The target is a GNAT family acetyltransferase from Parascardovia denticolens.

Target sequence: MTDSGKDLREDQGGPSSSVDSFALPFDRLTARQVYEILKARALVFSVEQGIHYLDMDDVDYSACHVFLADRLGEVLAYGRLYRQEGDEPGVIRMGRVLTVRHGRGLGRRLMEVILMIAKKKMGARTIVLDAQKSAIGFYQVFGFSIKSGEFLEAGIIHQVMEKDLSMMDD

Starting minibinder, 80 residues: NSSGSGGSPNEIEIRPRFIARTRDGEIIPINLRFWVPRSALRNHDEILRKFEEKLRRYNLSEAEIRRLVELEREILRKLN

Here is the predicted structure of the unmutated complex.
Amino acid sequence: MTDSGKDLREDQGGPSSSVDSFALPFDRLTARQVYEILKARALVFSVEQGIHYLDMDDVDYSACHVFLADRLGEVLAYGRLYRQEGDEPGVIRMGRVLTVRHGRGLGRRLMEVILMIAKKKMGARTIVLDAQKSAIGFYQVFGFSIKSGEFLEAGIIHQVMEKDLSMMDD
Amino acid sequence: NSSGSGGSPNEIEIRPRFIARTRDGEIIPINLRFWVPRSALRNHDEILRKFEEKLRRYNLSEAEIRRLVELEREILRKLN
């Protein structure tokens, strides 16, 4: 039995229209940006999802950090792009994808920035992620396809997904 | 065929990830991978038994093993 919620989708008084996108390597992040990124990751993965593993895994040092922030510098959506040892040079991995606020198109806007950065800045031909089962449909909208069987990590079913970026020629 | 997942269609790979303290006081990562029948997603006992078995190959106290098994049990209880 579900509650009958009212989803009014009102834009009362307008939230700040100034949401900026960033794509920065670790050594170009300000101390405040590092804090806000880690705060957003802790809020979503530790607090909301209850994931009990060390979120900071040193991949952050070599990653490109892609995020949306408001005028106060608070991170609203985030993902990281990195190369993994042993992968072909054209393969870029995506991880730690989150939105702090649901709705409002933030996930779509984040993905558009991620795909542009991966292709045009990092030279990716293929972008790969371990997708949580609940997000597979979201990634399929962006042209990702399933490439593995299911696996259980941190209590959540995942599948590897890939997107071929050569189909997005400039 | 090989998409990097391996295993039979009626099995699922389990990837527990934790930080543990050894009997010597060293902090080490625990990143395990093992296969179980998919039916083990319902009552979890086989997952927890295999997890504990693999933990015993590390230099961990009984208290630390118990702590990690209980953390994995809590994680599995949230499985949707």

All structures and binding effects here are computed, not measured.

So here's the deal with the S8G/L79V variant: it is predicted to bind better. In the binder's third helix, Leu79 rests against target Leu152; the shorter valine keeps that contact and adds Gly155, perhaps fitting more closely. Loop position 8 has no steady contact either way, though its share cannot be separated. This variant becomes the template.

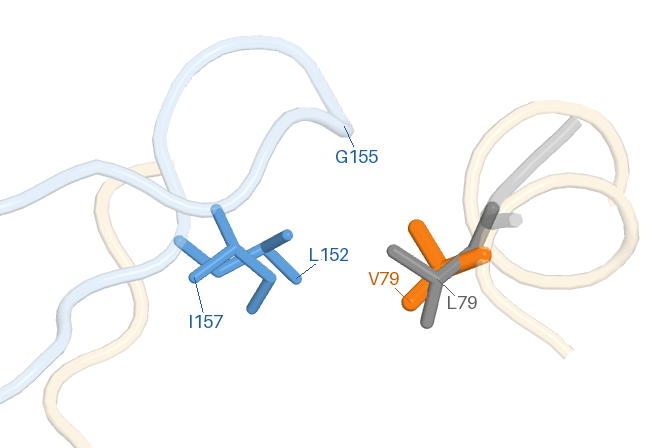
L79V, with the old side chain gray, the new one orange, and target Leu152, Gly155 and Ile157 blue. Dashes in these pictures mark polar contacts in a single prediction; a bond that most other predictions lack is treated as absent in the text.

With E13Q and P16V in place, the binder is again expected to bind better. Position 13, on its first strand, keeps a backbone hydrogen bond to target Leu152. Val16 only grazes target Tyr53, but replacing proline may regularize the strand. Binder Phe18 gains packing against Tyr53, while Arg17 loses its packing against target Glu153. Both mutations join the template.

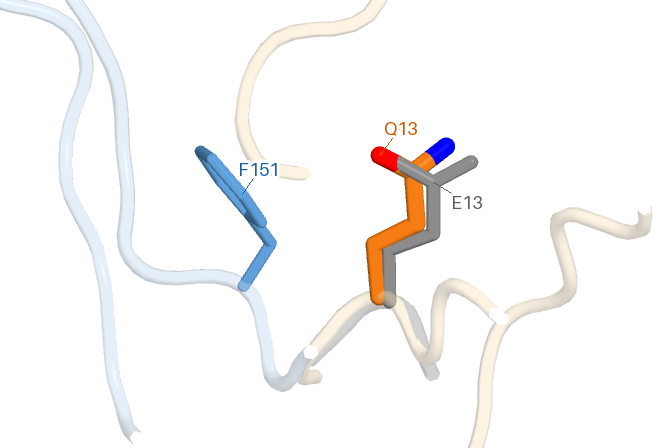
E13Q beside target Phe151.

If R15K, F18Y, R38K and I75F are introduced, the predicted verdict is little change. Lys15 preserves arginine's salt bridge to target Asp130, and Tyr18 still meets target Tyr53. Phe75 spreads further across the target's Ile51–Tyr53 loop, but Lys38 loses the salt bridge to target Glu150. Gains and losses may cancel; the template stays.

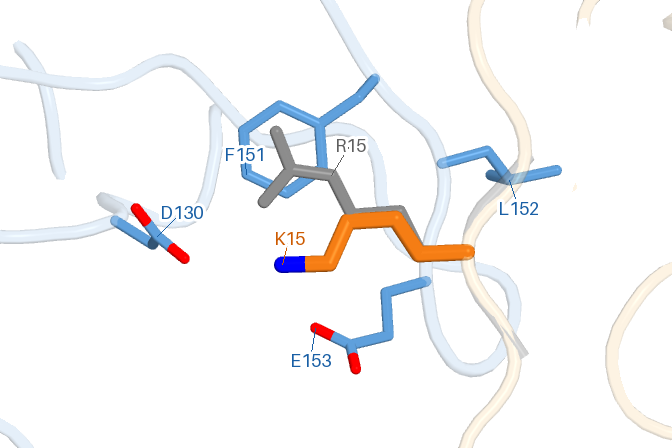
R15K with target Asp130, Phe151, Leu152 and Glu153.

Here's the takeaway for I19V, R38Y, F51A and E53R: predicted binding improves. Val19 retains isoleucine's contact with target Leu54, and Tyr38, in the first helix, trades the salt bridge with target Glu150 for a hydrogen bond. Binder positions 51 and 53, in the second helix, make no steady target contact. The contacts don't clearly explain the gain, but all four enter the template.

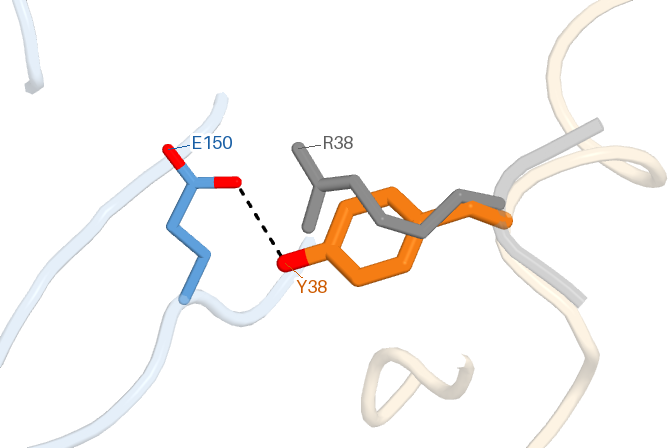
R38Y beside target Glu150.

In the model, R15A, Y38G, E72D and V79T render the binder far less sticky, with no reliable bound arrangement. In the template, Arg15 pairs with target Asp130, while Tyr38 and Glu72 hydrogen-bond to target Glu150 and Tyr53. Shortening all three probably undoes these links, and threonine adds polarity beside target Leu152. None is kept.

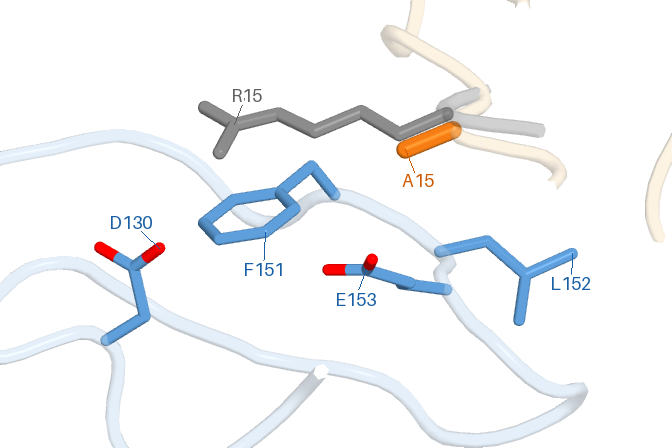
R15A with target Asp130, Phe151, Leu152 and Glu153.

The story with I12V/V79A is that it binds worse in the prediction. Val12 still lies against target Glu150 and Phe151, but Ala79 no longer reaches target Leu152. Neighboring Lys78 also loses hydrogen bonds to the target backbone at Gly50 and Ala154, suggesting that valine helps seat the helix end. The template stands.

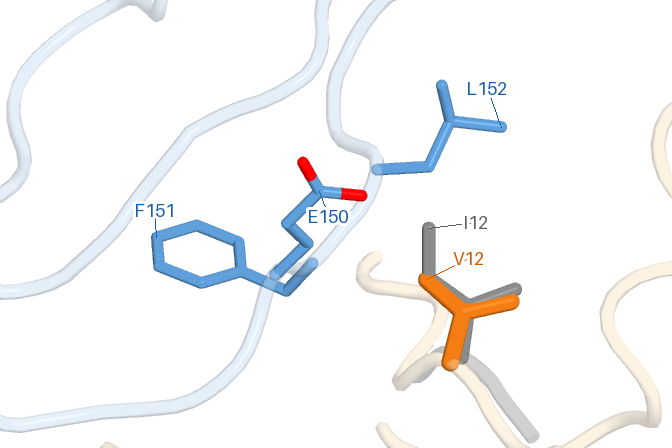
I12V with target Glu150, Phe151 and Leu152.

With R15W and V79S in place, the modelled binder binds worse than the template. Tryptophan covers target Asp130, Phe151 and Glu153 but cannot form arginine's salt bridge. Ser79 exchanges contact with target Leu152 for a hydrogen bond to the Ala154 backbone, and binder Lys78 loses the same bonds as before.

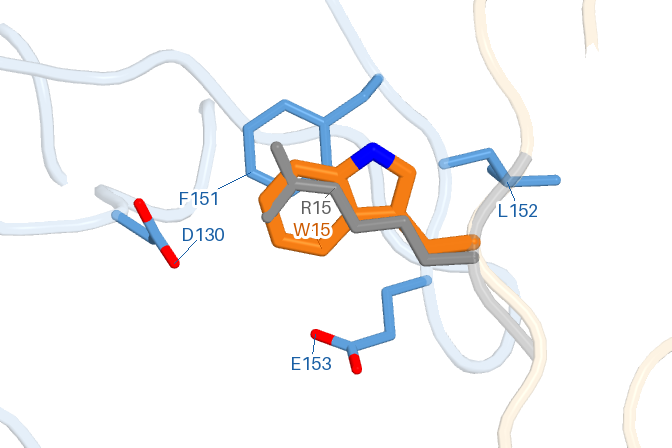
R15W with target Asp130, Phe151, Leu152 and Glu153.

Introduce R15L and L41M, and the computed verdict is severe impairment. Leu15 keeps the packing against target Phe151 and Glu153 but gives up the Asp130 salt bridge and the hydrogen bond to Tyr53. Met41 makes fuller contact with target Leu152 than leucine does, apparently too little to compensate. Neither is retained.

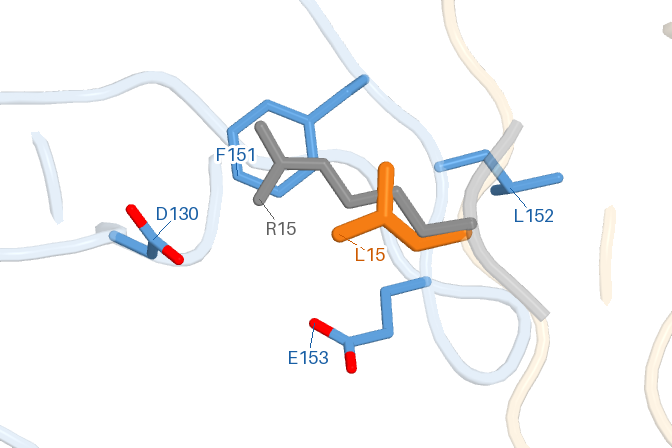
R15L with target Asp130, Phe151, Leu152 and Glu153.

The takeaway for I12L, Q13N, Y38M and V79P is that predicted binding deteriorates sharply. Leu12 adds contacts with target Leu152 and Ile157, and Asn13 with Phe151, yet Met38 and Pro79 both disengage. Methionine lacks tyrosine's hydroxyl for target Glu150, and proline may distort the helix end, where binder Lys78 loses hydrogen bonds. The template is unchanged.

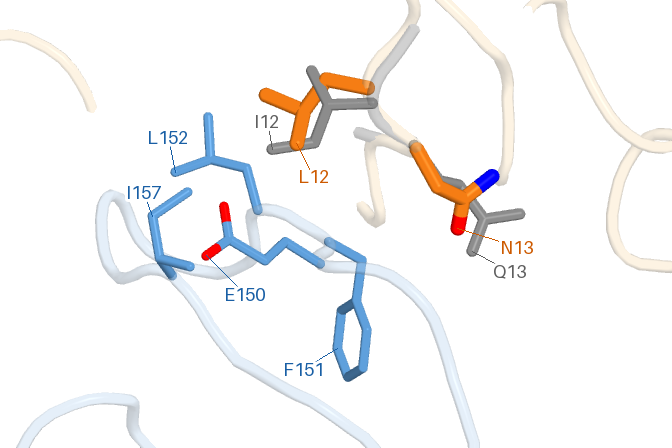
I12L and Q13N with target Glu150, Phe151, Leu152 and Ile157.

As modelled, I12D and Q13F leave the binder far less sticky than the template, and it cannot be placed with confidence. Aspartate puts a negative charge where isoleucine lies against target Glu150 and Phe151, so repulsion is plausible. The bulky Phe13 might also disturb the backbone pairing with target Leu152.

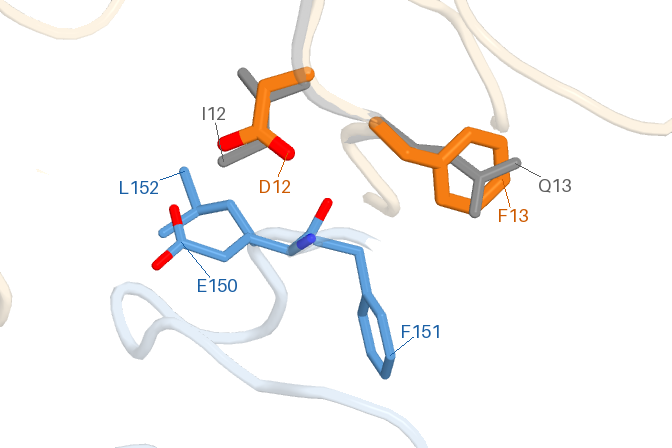
I12D and Q13F laid onto the template's pose, with target Glu150, Phe151 and Leu152.

Here's the deal with V16A, P29F, Y38E and V79L: the variant is predicted to bind far worse. Ala16 still brushes target Tyr53, and Phe29, on the second strand, gains contact with Leu54. However, Glu38 loses the hydrogen bond to target Glu150, which probably repels it, and Leu79 gives up target Gly155. All are discarded.

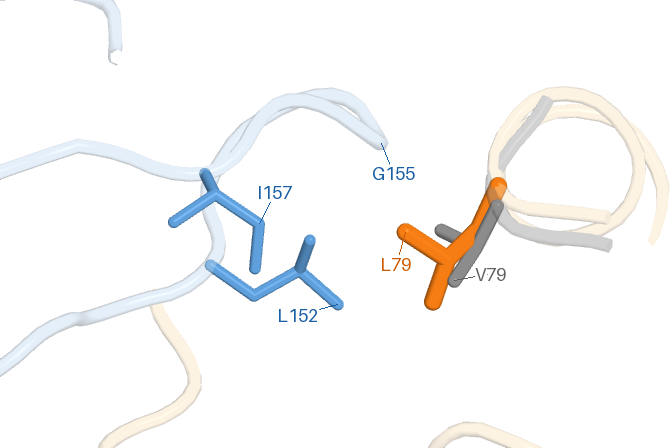
V79L with target Leu152, Gly155 and Ile157.

With I12K and R17K in place, expected binding falls far below the template's, and no convincing complex emerges. Arg17 normally lies against target Tyr53, hydrogen-bonds to the Leu54 backbone and pairs with Glu153, despite the target's nearby Arg96. Lysine keeps the charge but may not span those partners, while Lys12 puts a charge at a packing position. Either could be responsible.

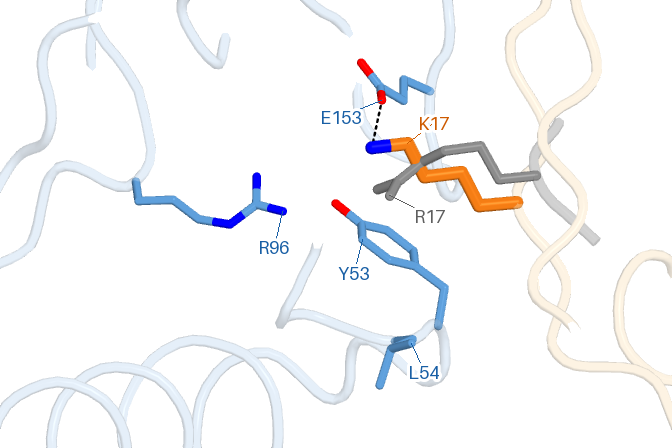
R17K with target Tyr53, Leu54, Arg96 and Glu153.

If Q13L, V16T, E72V and L76F go in, the predicted result is a large impairment. Leu13 and Phe76 gain packing against target Phe151 and Leu152, respectively. But Val72 cannot hydrogen-bond to target Tyr53, Thr16 no longer brushes it, and binder Arg15 and Arg17 lose their hydrogen bonds to that loop. The new packing seems a poor exchange, and the template remains.

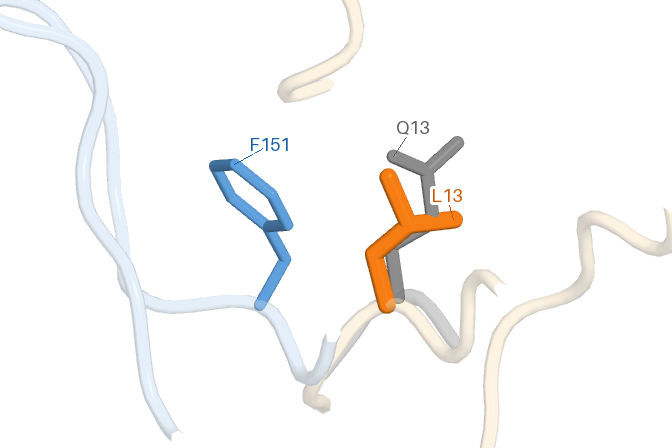
Q13L beside target Phe151.

For V16P, Y38R, V69I and V79L, the upshot is that computed binding deteriorates greatly. Three of these restore starting residues, while Ile69 stays off the interface. Arg38 regains its salt bridge to target Glu150, but Leu79 loses Gly155. Binder Arg15 and Arg17 lose hydrogen bonds to target Tyr53 and Leu54, possibly because the proline between them constrains the strand. Nothing carries forward.

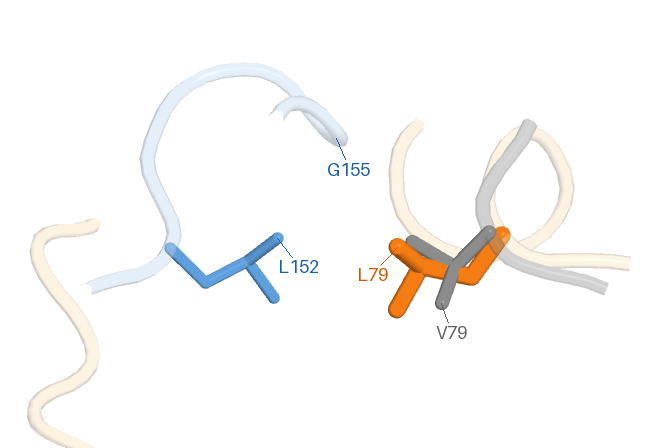
V79L with target Leu152 and Gly155.

In the prediction, I12Y, Q13L, R17V and Y38N make the binder much less sticky than the template. With no trustworthy pose, the cause is uncertain. Val17 cannot reproduce arginine's salt bridge to target Glu153, Tyr12 may crowd target Phe151, and Asn38 may fall short of target Glu150.

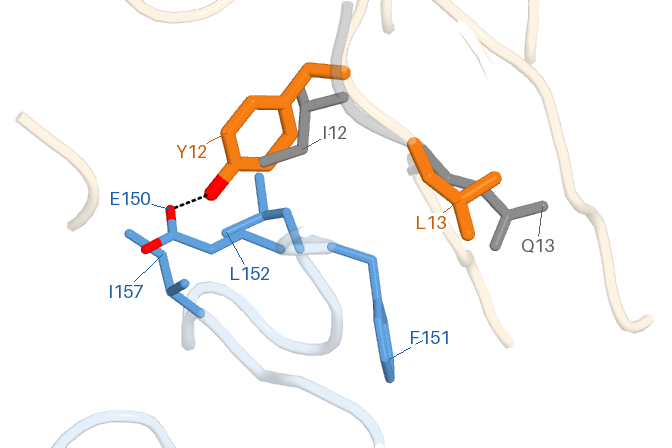
I12Y and Q13L with target Glu150, Phe151, Leu152 and Ile157.

As for the I12M/V19L variant, it is predicted to bind far worse. Met12 keeps isoleucine's partners and adds target Ile157, but Leu19 loses target Leu54, and binder Tyr38 and Lys78 lose hydrogen bonding. Both mutations remove β-branched residues, which suit strands, so shape may matter beyond hydrophobicity. Neither is adopted.

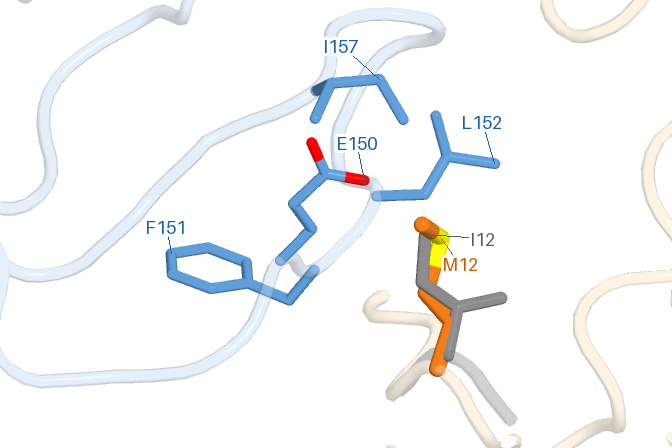
I12M with target Glu150, Phe151, Leu152 and Ile157.

With R15W and Y38H in place, modelled binding is far weaker. Trp15 again touches target Asp130 without balancing its charge, and His38 only skims target Glu150, where tyrosine makes a hydrogen bond. Losing polar partners for both acids probably accounts for the drop.

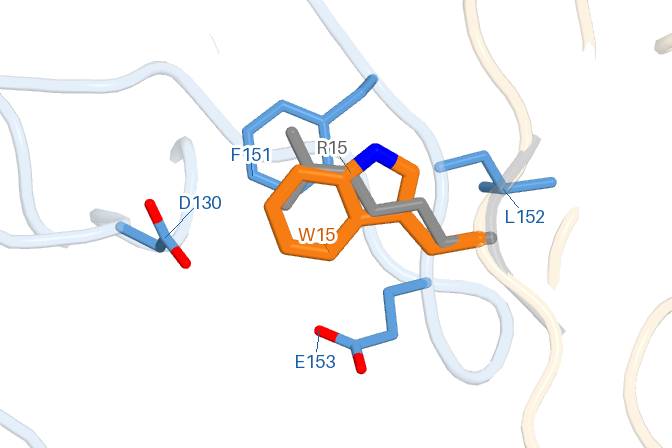
R15W with target Asp130, Phe151, Leu152 and Glu153.

The best design overall is the fourth variant, carrying S8G, E13Q, P16V, I19V, R38Y, F51A, E53R and L79V. It is predicted to bind far better than the start, with a confidently modelled interface.

Final sequence: NSSGSGGGPNEIQIRVRFVARTRDGEIIPINLRFWVPYSALRNHDEILRKAERKLRRYNLSEAEIRRLVELEREILRKVN

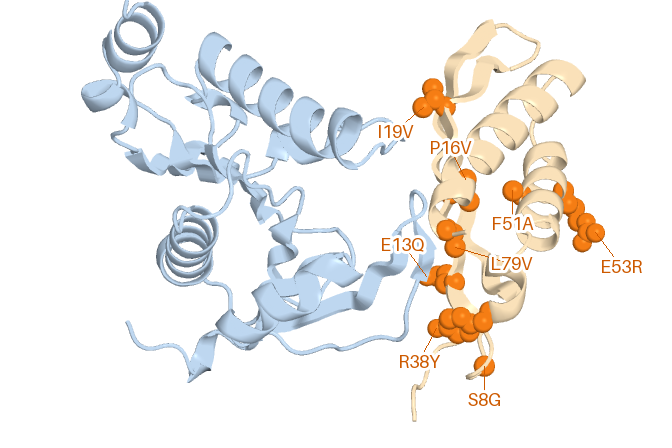
The final complex, with the target pale blue, the binder pale orange and side chains that differ from the start as orange spheres.

The predictions favor a binder strand that pairs its backbone with target Leu152 through positions 13 and 15. Position 15 wants a positive charge for target Asp130, arginine or possibly lysine, and Arg17 links target Glu153 to the Tyr53–Leu54 loop. Around them, β-branched Ile12, Ile14 and Val19 cover target Phe151, Leu152 and Leu54, respectively.

From the helices, the favored design offers Tyr38 to target Glu150, Glu72 and Ile75 to target Tyr53, Lys78 to the target backbone, and a compact Val79 touching both Leu152 and Gly155 of the target. Because mutations come in groups, individual preferences remain inferences. Still, the predictions argue against an uncharged residue at binder position 15, a charge at 12, an acid at 38, proline at 16 or 79, and extra hydrophobic contact gained at the expense of the polar links.